Biochemist: The target is a type II toxin-antitoxin system mRNA interferase toxin of the RelE/StbE family, from bacteria, and the binder is a nanobody.
Target sequence: MKTRVSIAKKAEKSLNKIPKHILIQFDLWVEIIETDGLKSMQKVKGYRDHALKGERKGQRSSSLSKSWRVIYQLNEVTNQLTVEVLEVNHHEYKK
Starting nanobody, our first baseline: EVQLVESGGGLVQAGGSLRLFCAASGFSIKNALMAWLRQAPGKRREWVALIDSSNDTEYADSVKDRFTISRDNAKNTVSLQMNSLKPEDTAIYFCARITYRRRALWGQGTQVTVSS

Predicted complex (target, then binder):
């Protein structure tokens, strides 16, 4: 089974505006998923990959850095897993 | 044929220096975002340095002030000067062309080994 990453329009807009080093981290995250599979990415402790709750139920989050996250969901059709990137967000830490 | 080929790796003692080179063919680097990444044994590939089409540079904290990325548009090459090398810099170093379109172009890498 091959894993593909697709990028939704909202996420594409974000990727045009994010810091360049975060764009590099995103490309690495994609490469791991497409080369080694989703589970291999999820085993990387630094990504802190986890399922989301509440209004984002069915979505997952991975950390590209201390403050940047990829929000994605999974679609499986005809023995192919697609990782759909929904958002790439700056996670603001507010007191 | 679009290709990146890294060279200049080798064995060096801690405190020493190396200069890596990346030759691009099949495209011009002059408008590209280019980067160096590295992969240490048992670890994932991590970002080291980047240079954009305006020659603006950024560095990972672990290599800042020790490494310098530069490019030569006429020779279509990117280089990485590595000074004050430490054993933790031991890795395979990769040159990359970075885009937001997920099809980053990677070379095969060049091994750098820093002995104590």
């Amino acid at each position: 089974m091959k894993t593909r990453v697709s990028i939704a329009k909202k996420a594409e807009k974000s990727l045009n505006k994010i810091p360049k080093h975060i764009l590099i981290q995103f490309d690495l995250w994609v490469e791991i998923i497409e080369t080694d599979g989703l589970k291999s990415m999820q085993k990387v402790k630094g990504y802190r990959d986890h399922a989301l709750k509440g209004e984002r139920k069915g979505q997952r989050s991975s950390s590209l850095s201390k403050s940047w996250r990829v929000i994605y969901q999974l679609n499986e059709v005809t023995n192919q897993l697609t990782v759909e990137v929904l958002e790439v967000n700056h996670h603001e830490y507010k007191k | 044929e679009v290709q990146l080929v890294e060279s200049g790796g080798g064995l060096v003692q801690a405190g020493g220096s190396l200069r890596l080179f990346c030759a691009a063919s099949g495209f011009s680097i002059k408008n590209a975002l280019m980067a160096w990444l590295r992969q240490a044994p048992g670890k994932r590939r991590e970002w080291v340095a980047l240079i954009d089409s305006s020659n603006d540079t950024e560095y990972a904290d672990s290599v800042k002030d020790r490494f310098t990325i530069s490019r030569d548009n006429a020779k279509n090459t990117v280089s990485l000067q590595m000074n004050s090398l430490k054993p933790e810099d031991t890795a395979i170093y990769f040159c990359a062309r970075i885009t937001y379109r997920r099809r980053a172009l990677w070379g095969q890498g060049t091994q750098v080994t820093v002995s104590s």

Structural biologist: Everything we say about structure and binding here is what a structure prediction model expects, not a measurement, and real binding may differ.

Biochemist: Take Glu58Asn first, counting residues sequentially along the nanobody chain. Glu58 is in CDR2 and hydrogen-bonds to the target's His21. What does asparagine do there?

Structural biologist: The mutation is predicted to weaken binding, so the baseline stays as it is. The model doesn't settle on a confident placement for this mutant, so any new contacts are unknown. Asparagine is still polar, but it is shorter and has no negative charge, which may suit a site beside His21 and the positive Lys20 less well.

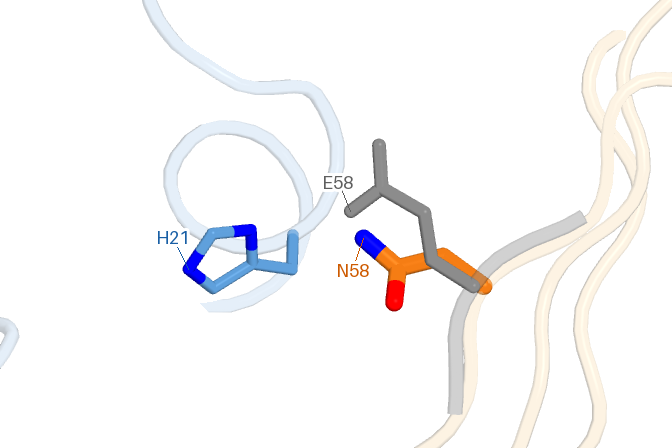
Close-up of Glu58Asn (old side chain gray, new one orange, target residues blue), with the target's His21. Dashes in these pictures mark polar contacts in a single prediction; the text goes by what most predictions agree on, which may be fewer bonds.

Biochemist: Now Ile98Leu, in CDR3. The isoleucine packs against Leu23 and Ile24 of the target. The two side chains are equally greasy, so does the swap matter?

Structural biologist: It does in the prediction: the mutant is a poorer predicted binder, and Ile98 stays. Without a reliable pose, there are no contacts to explain the loss. Since size and polarity barely change, the different branching of the side chain is the likeliest suspect.

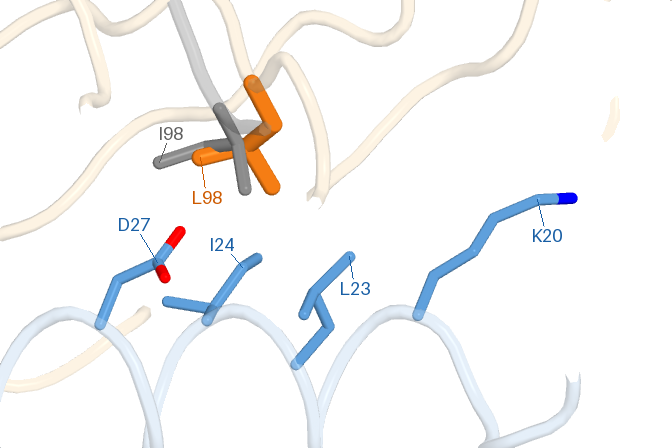
Close-up of Ile98Leu with the target's Lys20, Leu23, Ile24 and Asp27.

Biochemist: Leu33Trp is in CDR1. Leu33 lies against the target's Lys20. What happens with a large aromatic ring in its place?

Structural biologist: Predicted affinity falls, and the baseline is unchanged. The model is unsure how this mutant would sit, so the reason is a guess: tryptophan is much bulkier than leucine and may not fit the space beside Lys20.

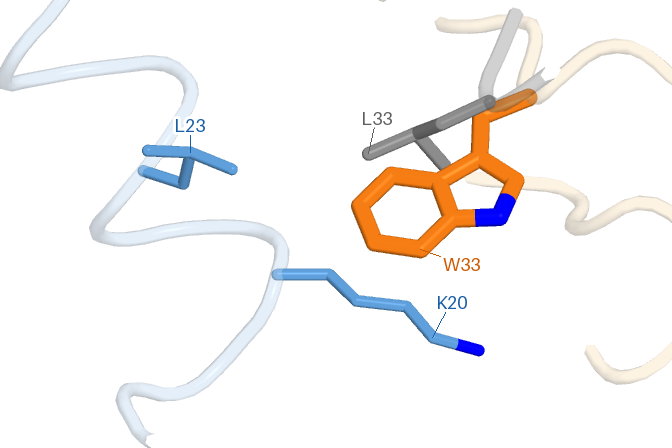
Close-up of Leu33Trp with the target's Lys20 and Leu23.

Biochemist: Next is Leu50Lys, in CDR2. Leu50 packs on three target residues: Lys20, His21 and Ile24.

Structural biologist: This one brings a large predicted loss, so leucine is kept. No dependable pose comes with it, but the chemistry is plain enough to suggest a cause. The mutation puts a positive charge near the target's own Lys20 and gives up a greasy side chain next to Ile24.

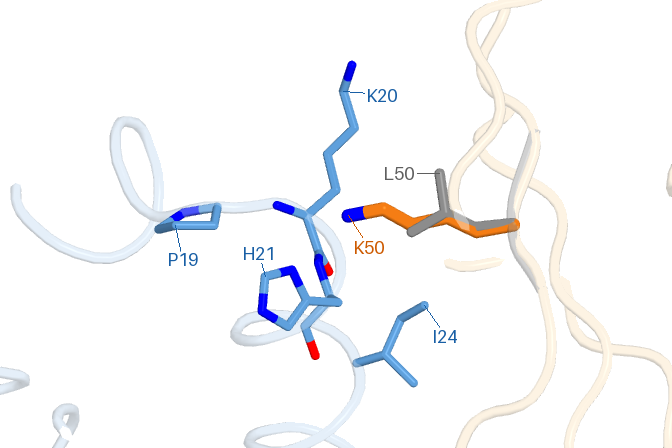
Close-up of Leu50Lys, laid onto the earlier design's pose, with the target's Pro19, Lys20, His21 and Ile24.

Biochemist: Back to Leu33, which still rests on the target's Lys20. How does Leu33Phe fare, with a smaller ring than tryptophan?

Structural biologist: It is also predicted to diminish binding, and the baseline holds. Again the contacts can't be read with confidence. Both aromatic replacements do worse here, which fits the idea that this spot prefers a compact side chain.

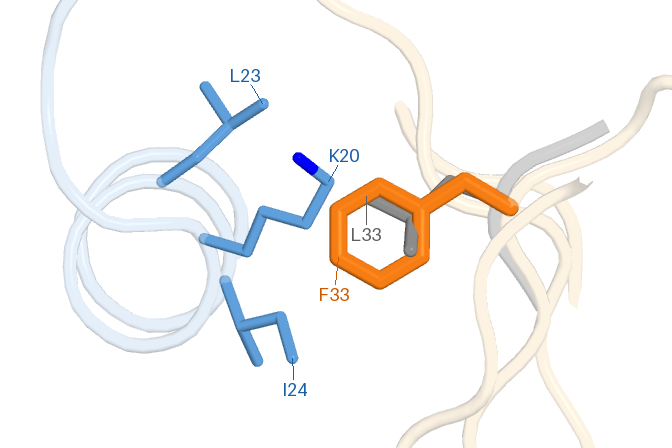
Close-up of Leu33Phe with the target's Lys20, Leu23 and Ile24.

Biochemist: And Glu58Thr? That replaces the glutamate that hydrogen-bonds to His21 of the target with a small, neutral, still polar residue.

Structural biologist: The predicted drop is large, and Glu58 remains. The mutant's placement is uncertain. As with asparagine, the negative charge is gone, and threonine is too short to reach as far as glutamate does.

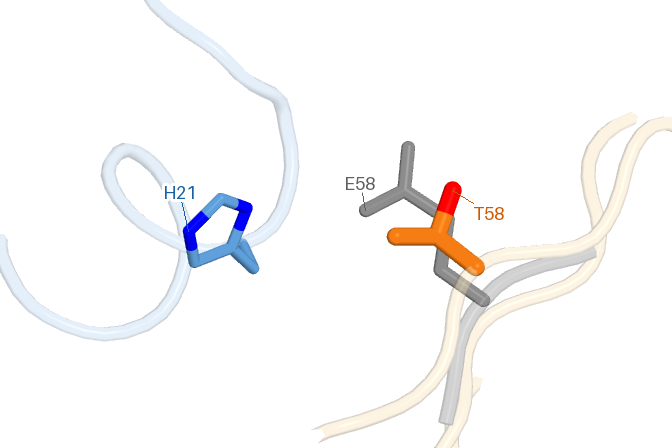
Close-up of Glu58Thr with the target's His21.

Biochemist: Asp52Ser is also in CDR2. Asp52 packs on the target's Lys20 and forms a salt bridge with it. Can serine stand in?

Structural biologist: Not according to the model, which makes this mutant a poorer predicted binder than the baseline. We get no trustworthy view of its contacts. The simplest inference is that serine, being neutral, cannot form the salt bridge with Lys20.

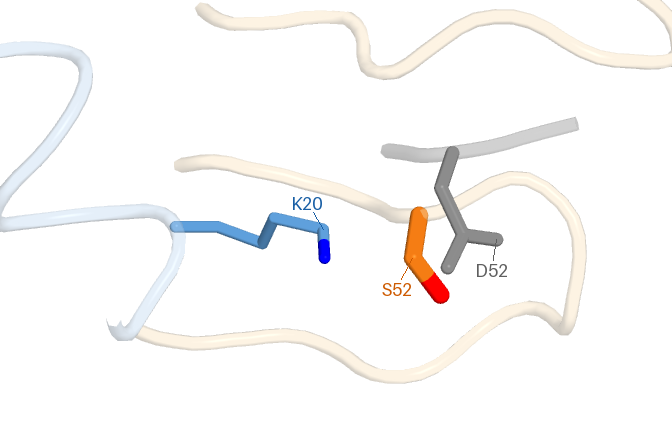
Close-up of Asp52Ser with the target's Lys20.

Biochemist: What about Glu58Tyr? It trades the hydrogen bond to the target's His21 for an aromatic ring that might lie against the same residue.

Structural biologist: Binding is predicted to weaken greatly, so the baseline carries on with Glu58. Whether the ring ever meets His21 is unclear, as the pose isn't confident. Tyrosine adds size and aromaticity but, like the other replacements so far, lacks the negative charge.

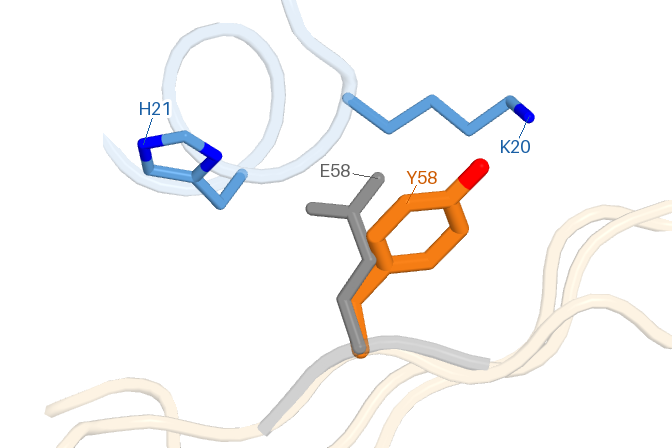
Close-up of Glu58Tyr, laid onto the earlier design's pose, with the target's Lys20 and His21.

Biochemist: Asp52Asn is about the gentlest change possible at that position: nearly the same size and shape, but neutral. Asp52 is the partner of the target's Lys20.

Structural biologist: Even so, the predicted loss is large, and aspartate stays. The mutant has no well-defined pose. Because size hardly changes, the missing charge opposite Lys20 is the natural explanation.

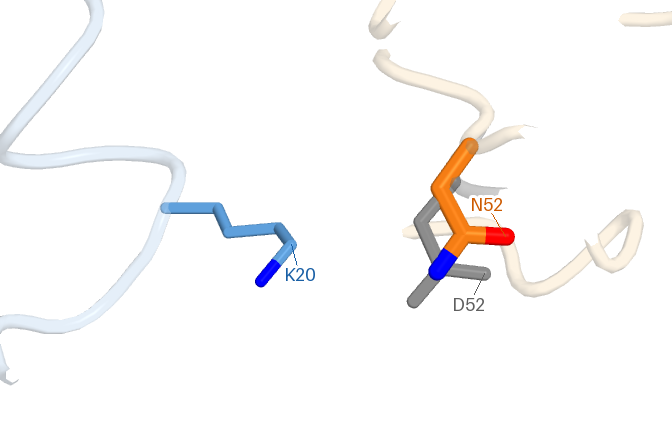
Close-up of Asp52Asn with the target's Lys20.

Biochemist: Tyr100Trp moves us to CDR3. Tyr100 packs on the target's Asn16 and Leu23. What does a larger ring system do there?

Structural biologist: It is predicted to boost binding, and Trp100 joins the baseline. The tryptophan keeps Asn16 and Leu23, adds packing on Ile7, Glu12 and Leu15, and hydrogen-bonds to Asn16. Its larger aromatic surface probably covers more of this mostly greasy patch while still offering a polar group to Asn16.

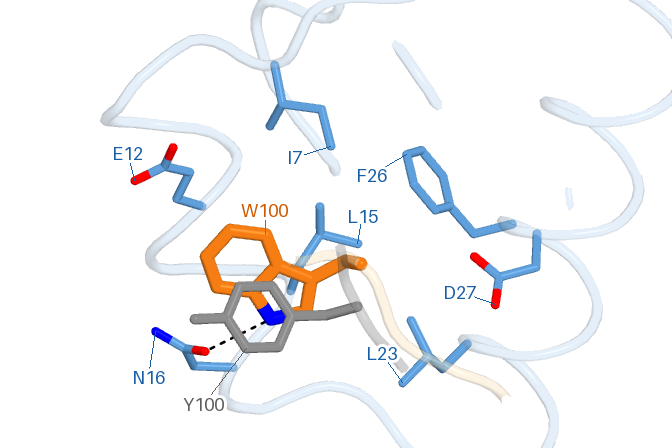
Close-up of Tyr100Trp with the target's Ile7, Glu12, Leu15, Asn16, Leu23, Phe26 and Asp27.

Biochemist: With Trp100 in place, Ile98Leu comes round again. Ile98 still packs on the target's Leu23 and Ile24. Does the new neighbour change the answer?

Structural biologist: No, and the predicted loss is now large. Isoleucine is retained. The model again gives no firm pose, so the contacts don't say why, but leucine is disfavored in both backgrounds despite its similar size and greasiness.

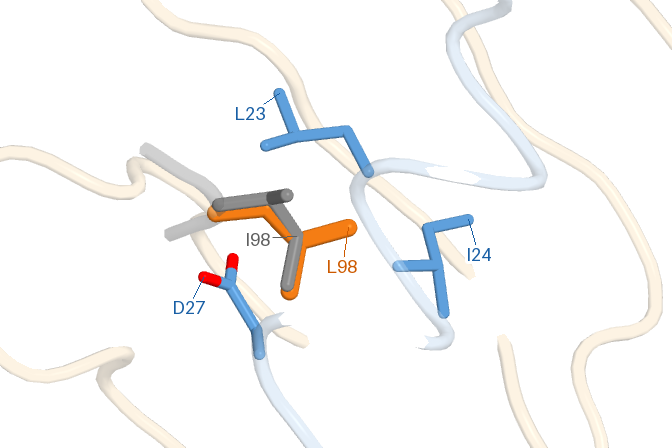
Close-up of Ile98Leu with the target's Leu23, Ile24 and Asp27.

Biochemist: Leu50Phe keeps position 50 greasy, unlike the lysine. Leu50 touches Lys20, His21 and Ile24 on the target.

Structural biologist: Predicted affinity still falls, and the baseline keeps leucine. This time the pose is clear, and phenylalanine packs on the same three residues. The contact list therefore doesn't explain the loss; the ring's extra bulk may fit less comfortably.

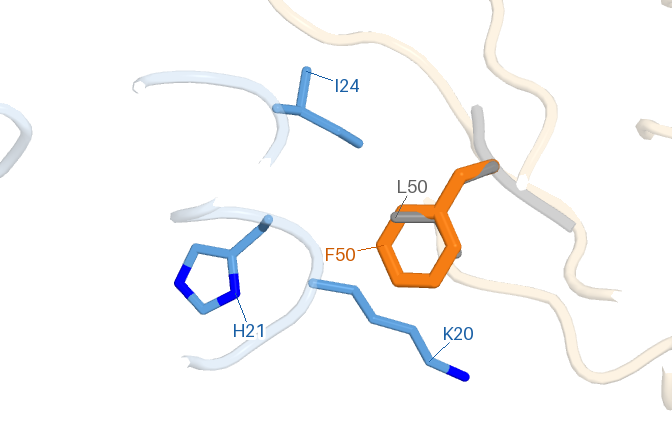
Close-up of Leu50Phe with the target's Lys20, His21 and Ile24.

Biochemist: Thr99Ser, in CDR3, removes just a methyl group. Thr99 hydrogen-bonds to the target's Asp27 through its backbone, so what could the side chain change?

Structural biologist: The mutant is a better predicted binder, and Ser99 enters the baseline beside Trp100. The backbone hydrogen bond to Asp27 is still there. The new contact is elsewhere: the binder's Arg103 now hydrogen-bonds to the backbone of the target's Val5. The smaller serine may let the loop settle a little differently, though the contacts don't prove it.

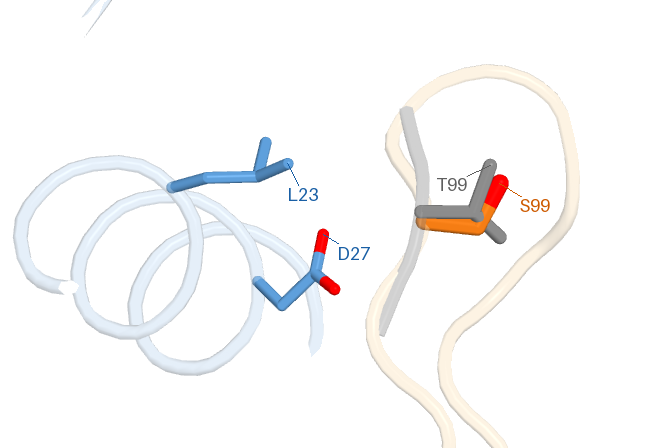
Close-up of Thr99Ser with the target's Leu23 and Asp27.

Biochemist: Arg102Glu reverses a charge in CDR3. In the original nanobody, Arg102 reached the target's Val5 backbone and Glu34, but in the current baseline it has no steady contact with the target. Does the reversal matter?

Structural biologist: Yes, it is predicted to strengthen binding, and Glu102 is carried forward with Trp100 and Ser99. Glu102 itself touches nothing steadily on the target. Instead, the binder's Ile98 gains packing on Asp27, and its Arg101 gains a hydrogen bond to Asn16. One possible reason is that a negative residue between Arg101 and Arg103 eases the repulsion among three adjacent arginines.

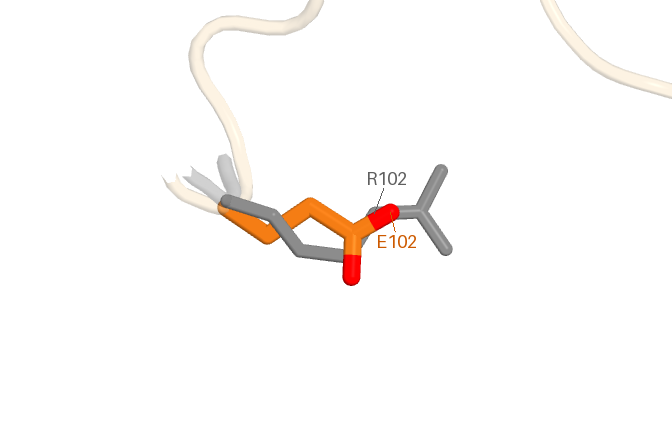
Close-up of Arg102Glu, where no target residue is close enough to be drawn.

Biochemist: Then Arg103Trp, the next residue along. Arg103 forms a salt bridge with the target's Glu34, packs on it, and hydrogen-bonds to the backbone of Val5. It also sits near Arg4, a like charge. Is tryptophan a fair trade?

Structural biologist: The model says no: predicted binding is weaker, and Arg103 stays. Trp103 does pack on the target's Val5, Ile7 and Val30. But the salt bridge and hydrogen bond are gone, as are Ile98's packing on Asp27 and Arg101's hydrogen bond to Asn16. The added greasy contact apparently doesn't make up for those polar ones.

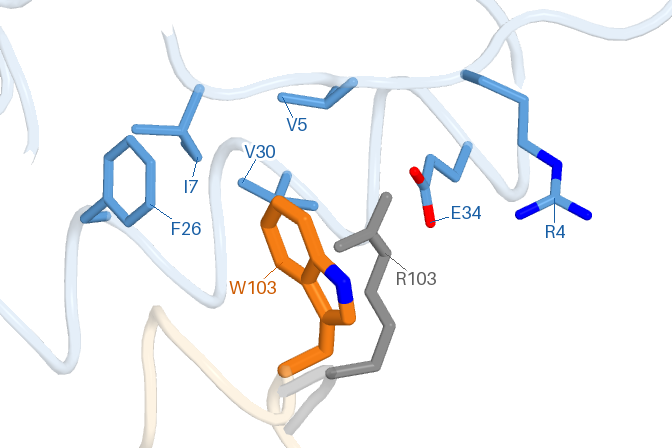
Close-up of Arg103Trp with the target's Arg4, Val5, Ile7, Phe26, Val30 and Glu34.

Biochemist: Glu58Lys flips the charge in CDR2. In the present baseline, Glu58 has only slight contact with the target's Lys20 and His21.

Structural biologist: It is predicted to diminish binding, so glutamate remains. The lysine packs on His21, more firmly than glutamate did, yet that doesn't help. A positive charge near the target's Lys20 is probably unwelcome, where a negative one suits it.

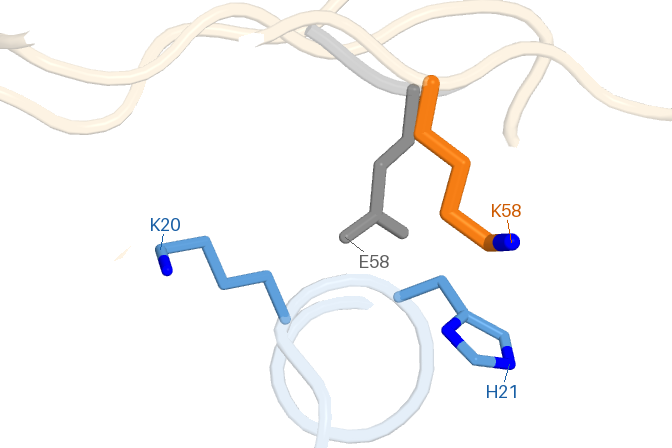
Close-up of Glu58Lys with the target's Lys20 and His21.

Biochemist: Trp100Leu tests how much the aromatic ring matters. Trp100 packs on the target's Ile7, Glu12, Leu15, Asn16, Leu23 and Phe26, and hydrogen-bonds to Asn16.

Structural biologist: The result is a large predicted loss, and the baseline keeps tryptophan. Leu100 holds on to Leu15, Asn16 and Leu23 only. Arg101's hydrogen bond to Asn16 and Leu37's packing on Leu28 also vanish, while Arg103 picks up packing on Val30. Leucine is greasy but too small to cover the same area, and it cannot hydrogen-bond through its side chain.

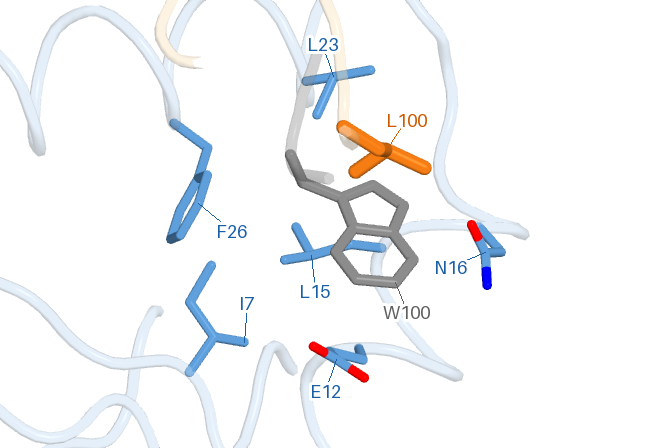
Close-up of Trp100Leu with the target's Ile7, Glu12, Leu15, Asn16, Leu23 and Phe26.

Biochemist: And Asp52Tyr, which replaces the salt bridge to the target's Lys20 with a large aromatic side chain?

Structural biologist: Predicted affinity falls sharply, and Asp52 is kept. There is no confident pose to inspect. As with serine and asparagine, the likely cause is the lost negative charge opposite Lys20.

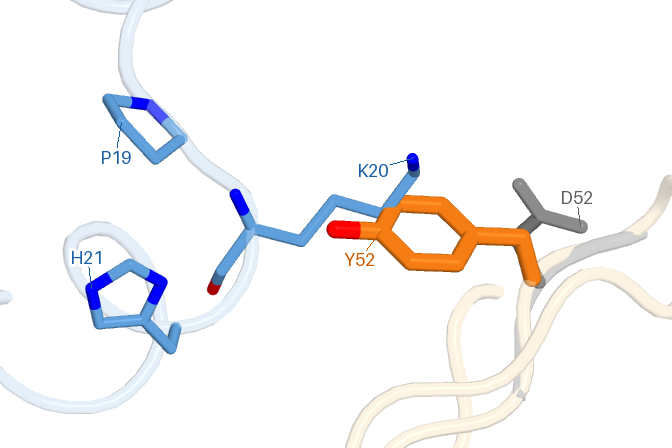
Close-up of Asp52Tyr, laid onto the earlier design's pose, with the target's Pro19, Lys20 and His21.

Biochemist: So which design stands as the overall best?

Structural biologist: The one carrying Thr99Ser/Tyr100Trp/Arg102Glu, which is predicted to bind far better than the starting nanobody.
Final sequence: EVQLVESGGGLVQAGGSLRLFCAASGFSIKNALMAWLRQAPGKRREWVALIDSSNDTEYADSVKDRFTISRDNAKNTVSLQMNSLKPEDTAIYFCARISWRERALWGQGTQVTVSS

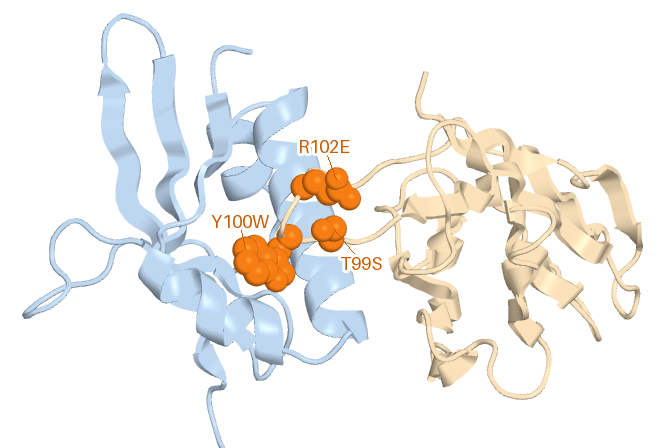
The whole final complex, with the target in pale blue, the binder in pale orange, and the side chains that differ from the start as orange spheres.

Biochemist: What does this target want from a binder, then?

Structural biologist: The predictions favor a greasy center with charges matched around it. At position 100, they favor a large aromatic residue that covers the target's Ile7, Leu15, Leu23 and Phe26 and also hydrogen-bonds to Asn16. Tryptophan does better than tyrosine, and leucine falls well short of tryptophan. Position 98 favors isoleucine over leucine, for reasons the contacts leave open.

Biochemist: And CDR1 and CDR2?

Structural biologist: Leucine is favored at 33 and 50, beside Lys20. Larger aromatics do worse at both, and lysine does much worse at 50. Around Lys20, negative charge is favored: aspartate at 52, where every neutral replacement loses, and glutamate at 58, where neutral and positive ones all lose.

Biochemist: What about the rest of CDR3?

Structural biologist: Arginine at 103 is worth keeping for Glu34 and the Val5 backbone; tryptophan is the only alternative tried. Serine at 99 and glutamate at 102 each help in the predictions, but apparently indirectly, so those lessons may not travel to other binders. The framework matters too: Leu37 and Trp47 pack on the target's helices, and Trp106 packs there and hydrogen-bonds to Glu31. None of those three was varied, so their importance is inferred from contacts alone.

Biochemist: And what should a designer avoid?

Structural biologist: The predictions advise against positive charge facing Lys20, neutral substitutes for the acids beside it, extra bulk at 33 and 50, and giving up Arg103's polar contacts for greasy ones.